# A minibinder for a bacterial GIY-YIG domain-containing protein

Target sequence: MTSKTLNMSGPYAFTRDEIGKQVTSTSAGNYALGYMDKNTFIVCYVGRSDSDVCTRLQSHIGNHPKCNHFKYSYASSAKAAYEKECQNYHDFTPPENSIHPDQPSGNTRRWACPEGCQ

Starting binder sequence: SAREVLLEMQKEMRLFAREVREIHRDHRDALISIAKTGGTAGHVINARRRFIRAMAKNEADHEANMRELELELARALQ

Co-folded model of the target and the binder:
């Protein structure tokens, strides 16, 4: 499960202070919530924000009791963030995600989930 | 086709409205968290700055998306 790459910064402790310390820009981005099993980051949840990944991470505080670490990365475009979230969703089958990622705003007629499910 | 472009414009409007709601929800939850944990005025000020930046970025992205779709519609009507 963890042999696939998230290509993200972290893991960091999943706390308000650590999120604020690490995720300083107001930017679109991707994230993963999880916990450590020995030296391996186990993914519980993946997501994205099209606007501010810092605030989105903070909105999850208290909602995922098994997830005490996070990883994140900034995204250069809404398309990149969506495609990365889709790839992460399919690669890791995170147990705390219940629905497939939604497309971002923009002209999405030619954007498809890279795994072919949309 | 012009019809396909118009449908995409309707989709863009729905997705923009969803993102506005998400930005507001995230901001509300951040303020509630600050209040529950005894945060500082600095935390509230920073949360407001992030909210303003996120709203501005979302509006700019929406306007750019609509501009591109409007040009595509103009080409489809030729």
């Amino acid at each position: 499960m963890t042999s696939k790459t998230l290509n993200m910064s972290g893991p960091y402790a999943f706390t308000r202070d650590e999120i604020g310390k690490q995720v300083t820009s107001t930017s679109a981005g991707n994230y993963a919530l999880g916990y450590m099993d020995k030296n391996t980051f186990i993914v519980c949840y993946v997501g994205r924000s099209d606007s501010d990944v810092c605030t989105r991470l903070q909105s999850h505080i208290g909602n995922h009791p098994k997830c005490n670490h996070f990883k994140y990365s900034y995204a250069s475009s809404a398309k990149a963030a969506y495609e990365k979230e889709c790839q992460n969703y399919h690669d890791f089958t995170p147990p705390e995600n219940s629905i497939h990622p939604d497309q971002p705003s923009g002209n999405t007629r030619r954007w498809a989930c890279p795994e072919g499910c949309q | 086709s012009a019809r396909e472009v118009l449908l995409e414009m309707q989709k863009e409007m729905r997705l923009f409205a969803r993102e506005v709601r998400e930005i507001h929800r995230d901001h509300r939850d951040a303020l509630i968290s600050i209040a529950k944990t005894g945060g500082t005025a600095g935390h509230v000020i920073n949360a407001r700055r992030r909210f303003i930046r996120a709203m501005a970025k979302n509006e700019a992205d929406h306007e750019a998306n609509m501009r591109e779709l409007e040009l595509e519609l103009a080409r489809a009507l030729q």

All structures and effects on binding described here are computed predictions, not measurements.

## The target loop from Pro104 to Arg109

The first design, E12K+A54L+E72D, ranks worse than its parent, the best design so far, which here is the starting binder. In the parent, binder Glu12 hydrogen-bonds to the backbone of target Gly106, and binder Glu72 forms a salt bridge with target Arg109. The variant cannot be placed reliably on the target, so the fate of these contacts is unknown.

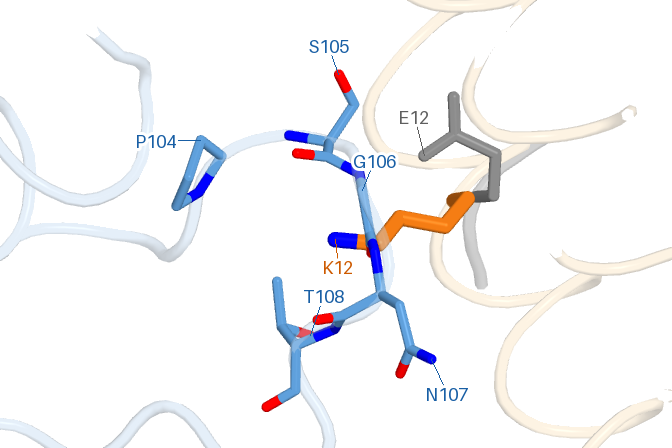
E12K is overlaid on the parent's pose near target Pro104 to Thr108, with the old side chain gray, the new one orange and target residues blue. In every panel, a dashed line is a polar contact in that particular model; some don't hold up in repeat predictions, and the text doesn't count them.

E8R ranks about the same and is not kept. Binder Glu8 hydrogen-bonds to the side chain and backbone of target Thr108. Arginine retains the side-chain bond but brings positive charge near target Arg109, apparently at little cost.

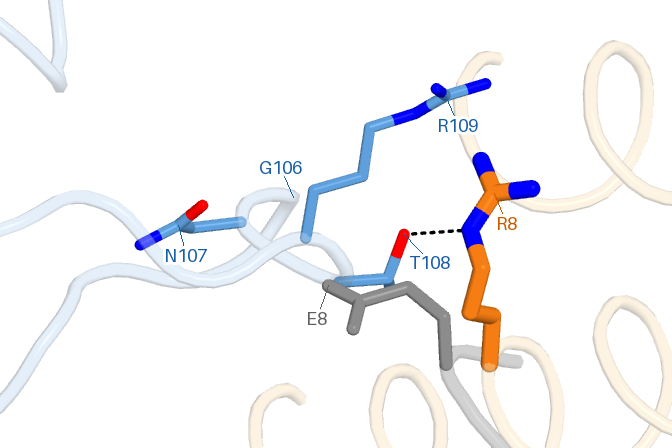
E8R is shown with target Gly106 to Arg109.

L15H also leaves the ranking level, and the parent stays. Binder Leu15 rests against target Pro104 and Ser105, whereas histidine only grazes Ser105, so this packing seems dispensable.

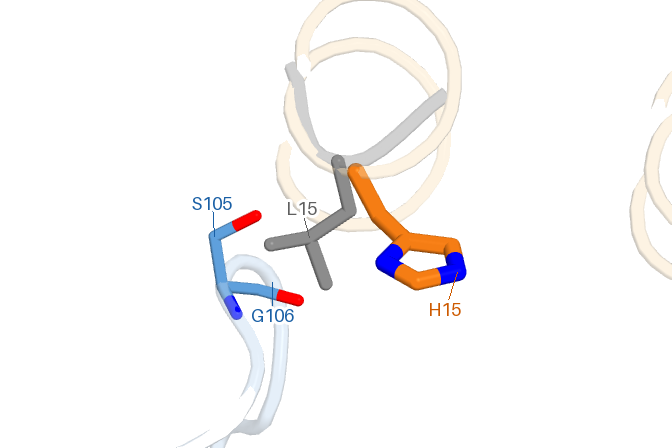
L15H appears beside target Ser105 and Gly106, with the parent overlaid.

## The edges of the interface

E4D+I34W ranks worse and is dropped. In the parent, binder Glu4 just reaches target Arg109, and binder Ile34 brushes target Arg16. The variant has no dependable placement, and such light contacts do not explain why.

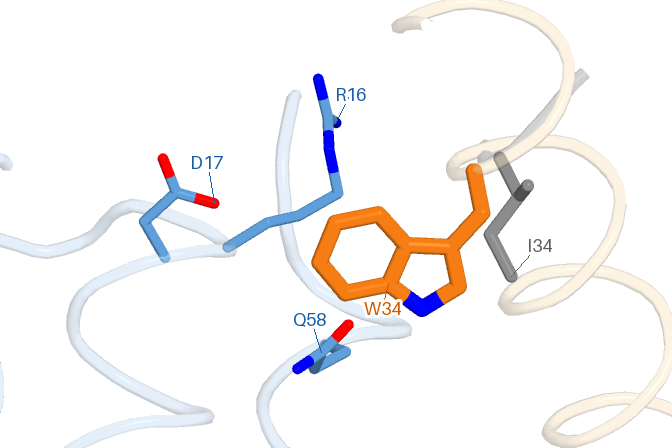
I34W is shown with target Arg16, Asp17 and Gln58.

E4D+V5I+I34R likewise ranks worse. Binder Val5 has no lasting target contact to lose. Arginine at binder position 34 might repel target Arg16, but the modelled complex is uncertain and no swap is tested alone.

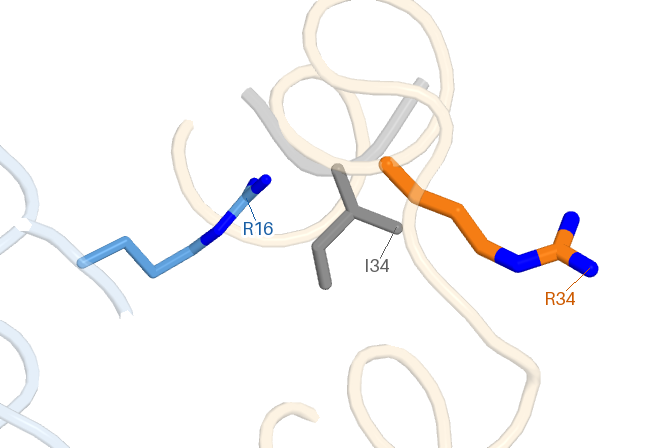
I34R is overlaid on the parent's pose beside target Arg16.

With F16V+H27D+N65L, the ranking is again worse. Binder Phe16 and Asn65 skim the target loop at Ser105, and binder His27 skims target Thr55. These marginal contacts leave the variant's failure to dock convincingly unexplained.

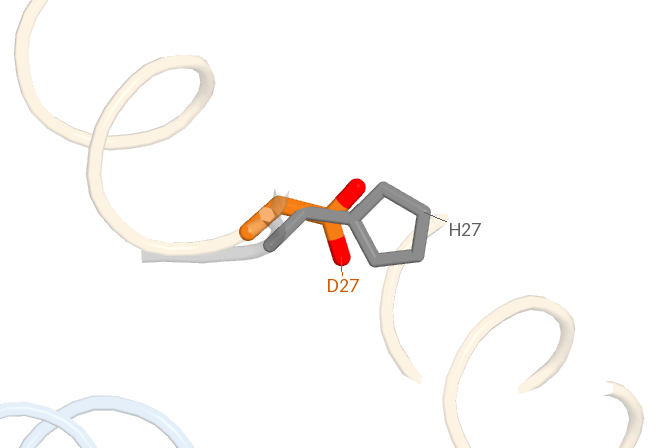
H27D is overlaid on the parent's pose, with no target residue close enough to draw.

E12H+D29L roughly ties with the parent, which is retained. Binder His12 loses glutamate's bond to the backbone of target Gly106, while binder Leu29, like the aspartate before it, hardly meets target Ser59. The lost bond appears not to be essential.

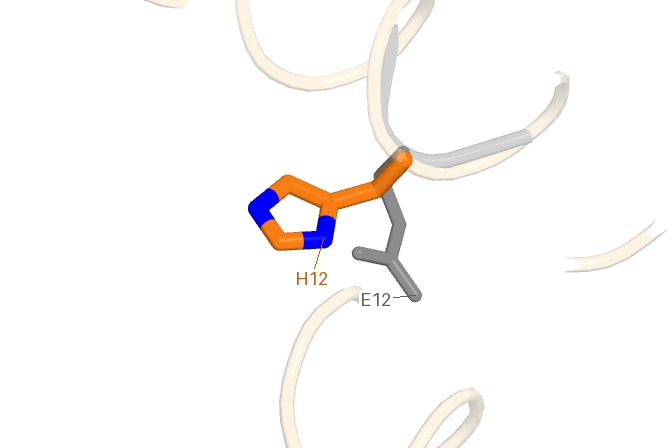
E12H is shown with the parent overlaid and no target residue in range.

E4N+S33V ranks worse and is set aside. The backbone of binder Ser33 hydrogen-bonds to target Arg16 in the parent. Branched valine could crowd that approach, though without a trustworthy pose or a single swap this is conjecture.

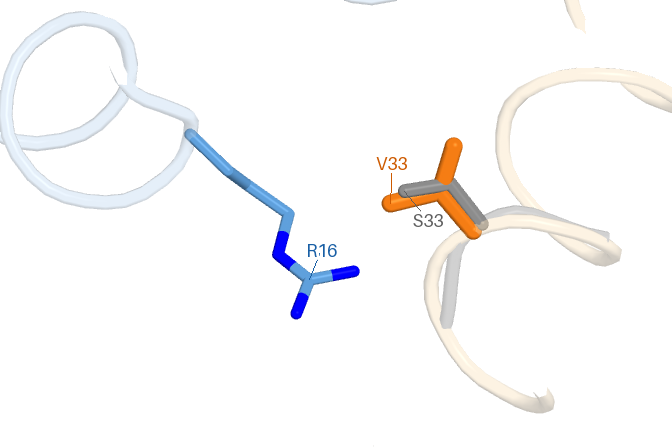
S33V is overlaid on the parent's pose next to target Arg16.

## Around target Thr108 and Arg109

E8A makes no real difference to the ranking and is not kept. Alanine gives up all of binder Glu8's contacts with target Thr108 and Arg109. Together with E8R, this suggests that position 8 contributes little here, despite its hydrogen bonds.

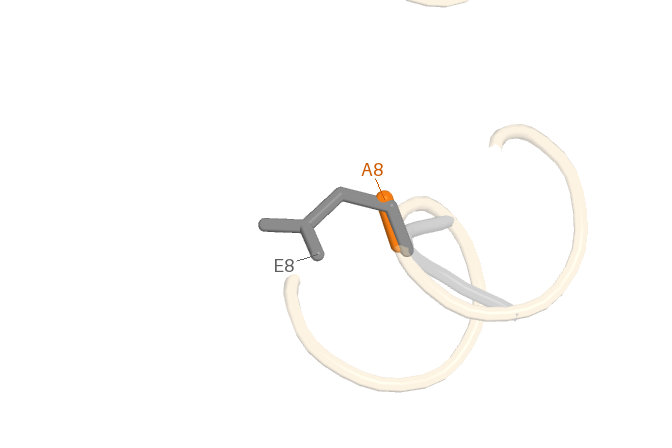
E8A is shown with the parent overlaid and no target residue near enough to draw.

E4W+E8Q+I34D comes out worse than the parent. The swaps affect both ends of the binder's first helix, near target Arg109 and Arg16, and no reliable complex emerges. Since position 8 tolerates arginine and alanine, the other two swaps are likelier causes.

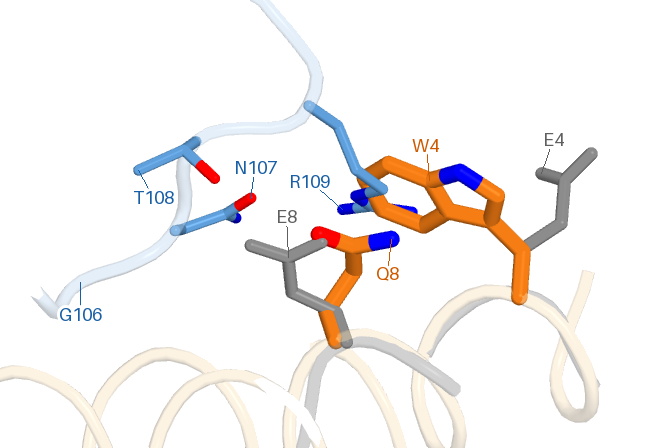
E8Q and E4W are overlaid on the parent's pose by target Gly106 to Arg109.

E4D+R50V+N65L ranks worse too. Binder Arg50, on the second helix, hydrogen-bonds to the backbone of target Val23, Thr24 and Ser25 and pairs with target Asp52. Valine's side chain can do neither, which may explain the variant's uncertain placement, although both accompanying swaps also occur in other poorer designs.

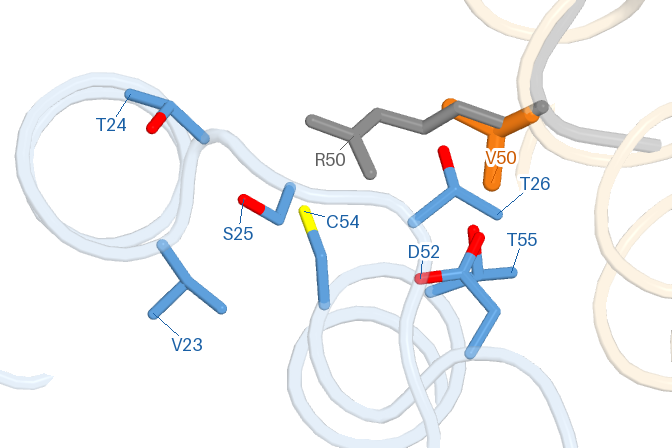
R50V is overlaid on the parent's pose among target Val23 to Thr26, Asp52 and Cys54.

K11Q ranks about level, so the starting binder remains the parent. Binder Lys11 hydrogen-bonds to target Thr108, whereas glutamine holds no steady contact, and bonds farther along the helix rearrange. Simply removing this positive charge seems to gain nothing.

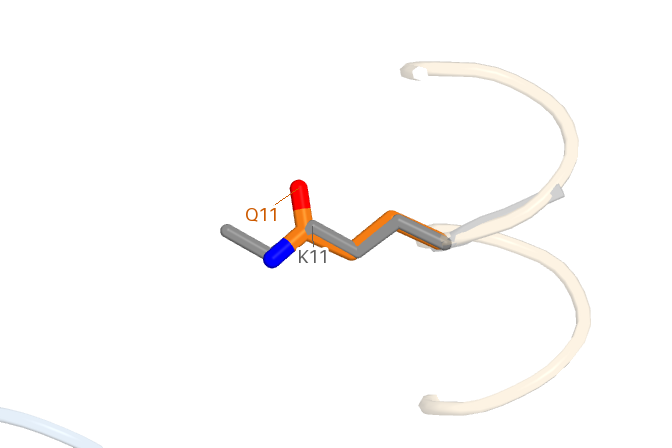
K11Q is shown with the parent overlaid and no target residue close by.

K11D+R14N ranks far better and becomes the parent. Binder Asp11 hydrogen-bonds to the side chain and backbone of target Thr108 and forms a salt bridge with target Arg109. Binder Asn14 bonds to the backbone of target Gly106, where arginine had no stable contact. Binder Glu22 also gains bonds to the backbone of target Asp50 and Ser51. Short polar side chains plausibly fit this loop better than long cationic ones, but the credit cannot be divided between the swaps.

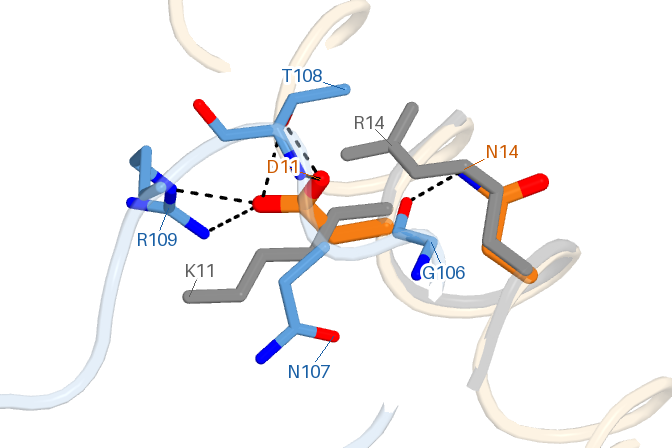
K11D and R14N face target Gly106 to Arg109, with the earlier binder overlaid.

## Target Ser49 to Ser59 and their surroundings

E22Q+R25D+R50T ranks far worse than the new parent and is discarded. In the parent, binder Glu22 pairs with target Arg56, and binder Arg50 with target Asp52. Losing both salt bridges probably outweighs any relief of repulsion between binder Arg25 and target Arg56, but the variant's pose is too uncertain to check.

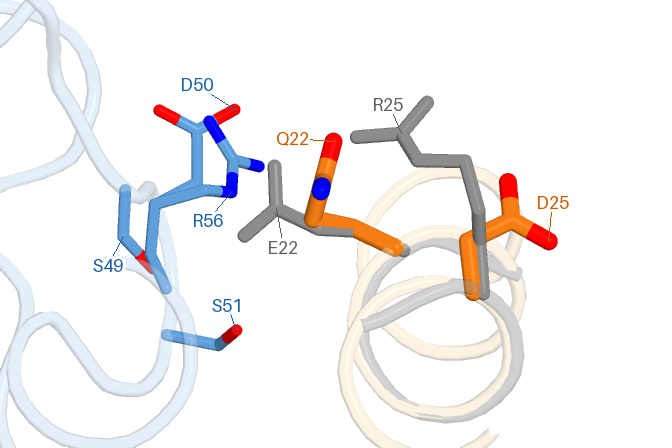
E22Q and R25D are overlaid on the parent's pose near target Ser49, Asp50, Ser51 and Arg56.

R18S ranks better and is carried forward. Binder Arg18 lies against target Pro104 and Ser105, while serine scarcely reaches Pro104. The contacts alone do not explain the gain; perhaps a small, neutral side chain is easier to accommodate beside the loop.

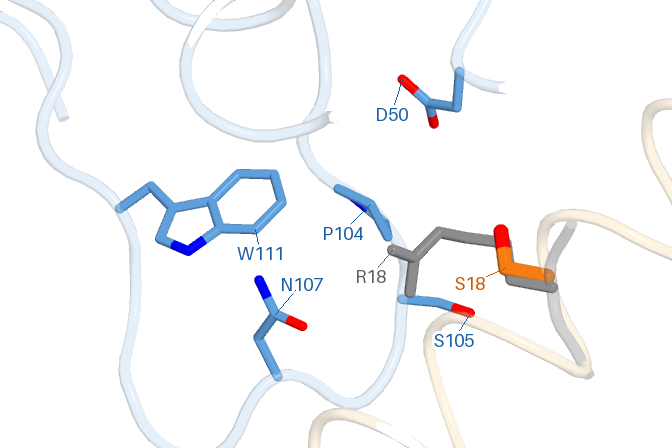
R18S is shown with target Asp50, Pro104, Ser105 and Trp111.

A30Y+H43D+A54Q ranks far worse, leaving the parent in place. Yet each new residue finds a partner. Binder Tyr30 leans on target Gln58, and binder Gln54 hydrogen-bonds to target Ser51. Binder Asp43 trades histidine's bond to target Asp17 for a salt bridge with target Arg16. Elsewhere, binder Glu8 loses its salt bridge, and binder Glu19 and Ile34 lose packing. Enlarging the two alanines may disturb how the helices sit, though the swap at 43 could also be responsible.

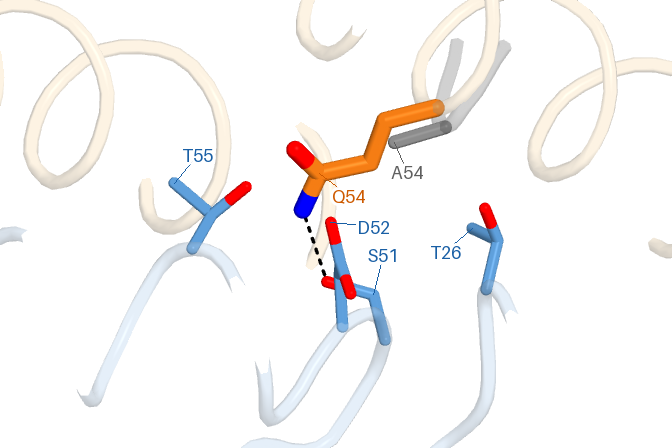
A54Q is shown with target Thr26, Ser51, Asp52 and Thr55.

E8S+L15I+E19V ranks better and is kept. Binder Ser8 hydrogen-bonds to target Arg109 in place of a salt bridge. Binder Ile15 nestles against target Trp111, whereas leucine met target Ala78 and Pro104. Binder Val19 preserves the contact with target Asp50 without placing one acid against another. Nonpolar packing and reduced repulsion may both help, but neither is isolated.

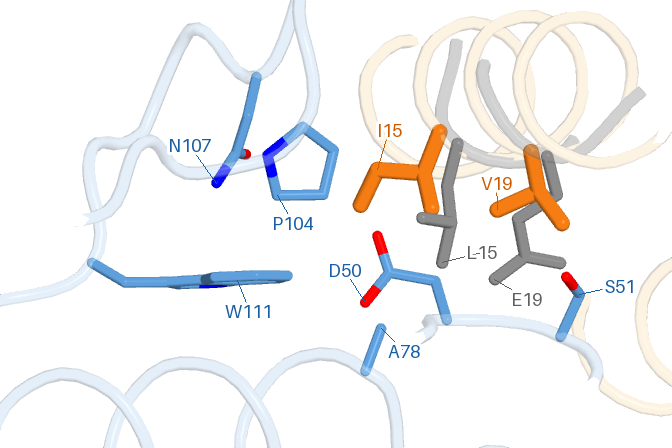
L15I and E19V are shown with target Asp50, Ala78, Pro104 and Trp111.

## The interface as a whole

The best design overall carries E8S+K11D+R14N+L15I+R18S+E19V. It ranks far better than the start, and its interface is predicted with confidence.

Final binder sequence: SAREVLLSMQDEMNIFASVVREIHRDHRDALISIAKTGGTAGHVINARRRFIRAMAKNEADHEANMRELELELARALQ

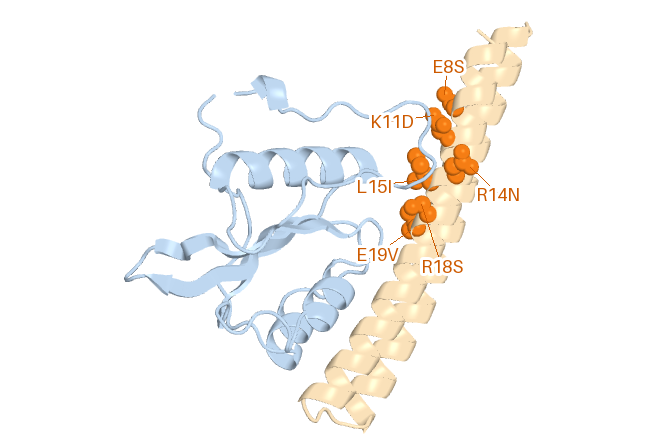
The final complex shows the target in pale blue and the binder in pale orange, with side chains that differ from the start as orange spheres.

Opposite the target loop from Gly106 to Arg109, the predictions favor short polar side chains: binder Asp11 together with Asn14. Nearby, they favor small, neutral Ser18 over arginine, and branched nonpolar Ile15 and Val19, introduced along with Ser8, facing target Trp111 and Asp50. Binder position 8 accepts several chemistries.

The modelled interface also rests on acids at binder positions 22 and 26, paired with target Arg56, and on binder Arg50, paired with target Asp52. Binder Ser33, Ile34, Thr37 and His43 gather around target Arg16. The predictions argue against removing the charges at binder positions 22 and 50, enlarging Ala30 and Ala54, or putting bulky or charged residues at 34, although each of these cautions comes from designs with several swaps.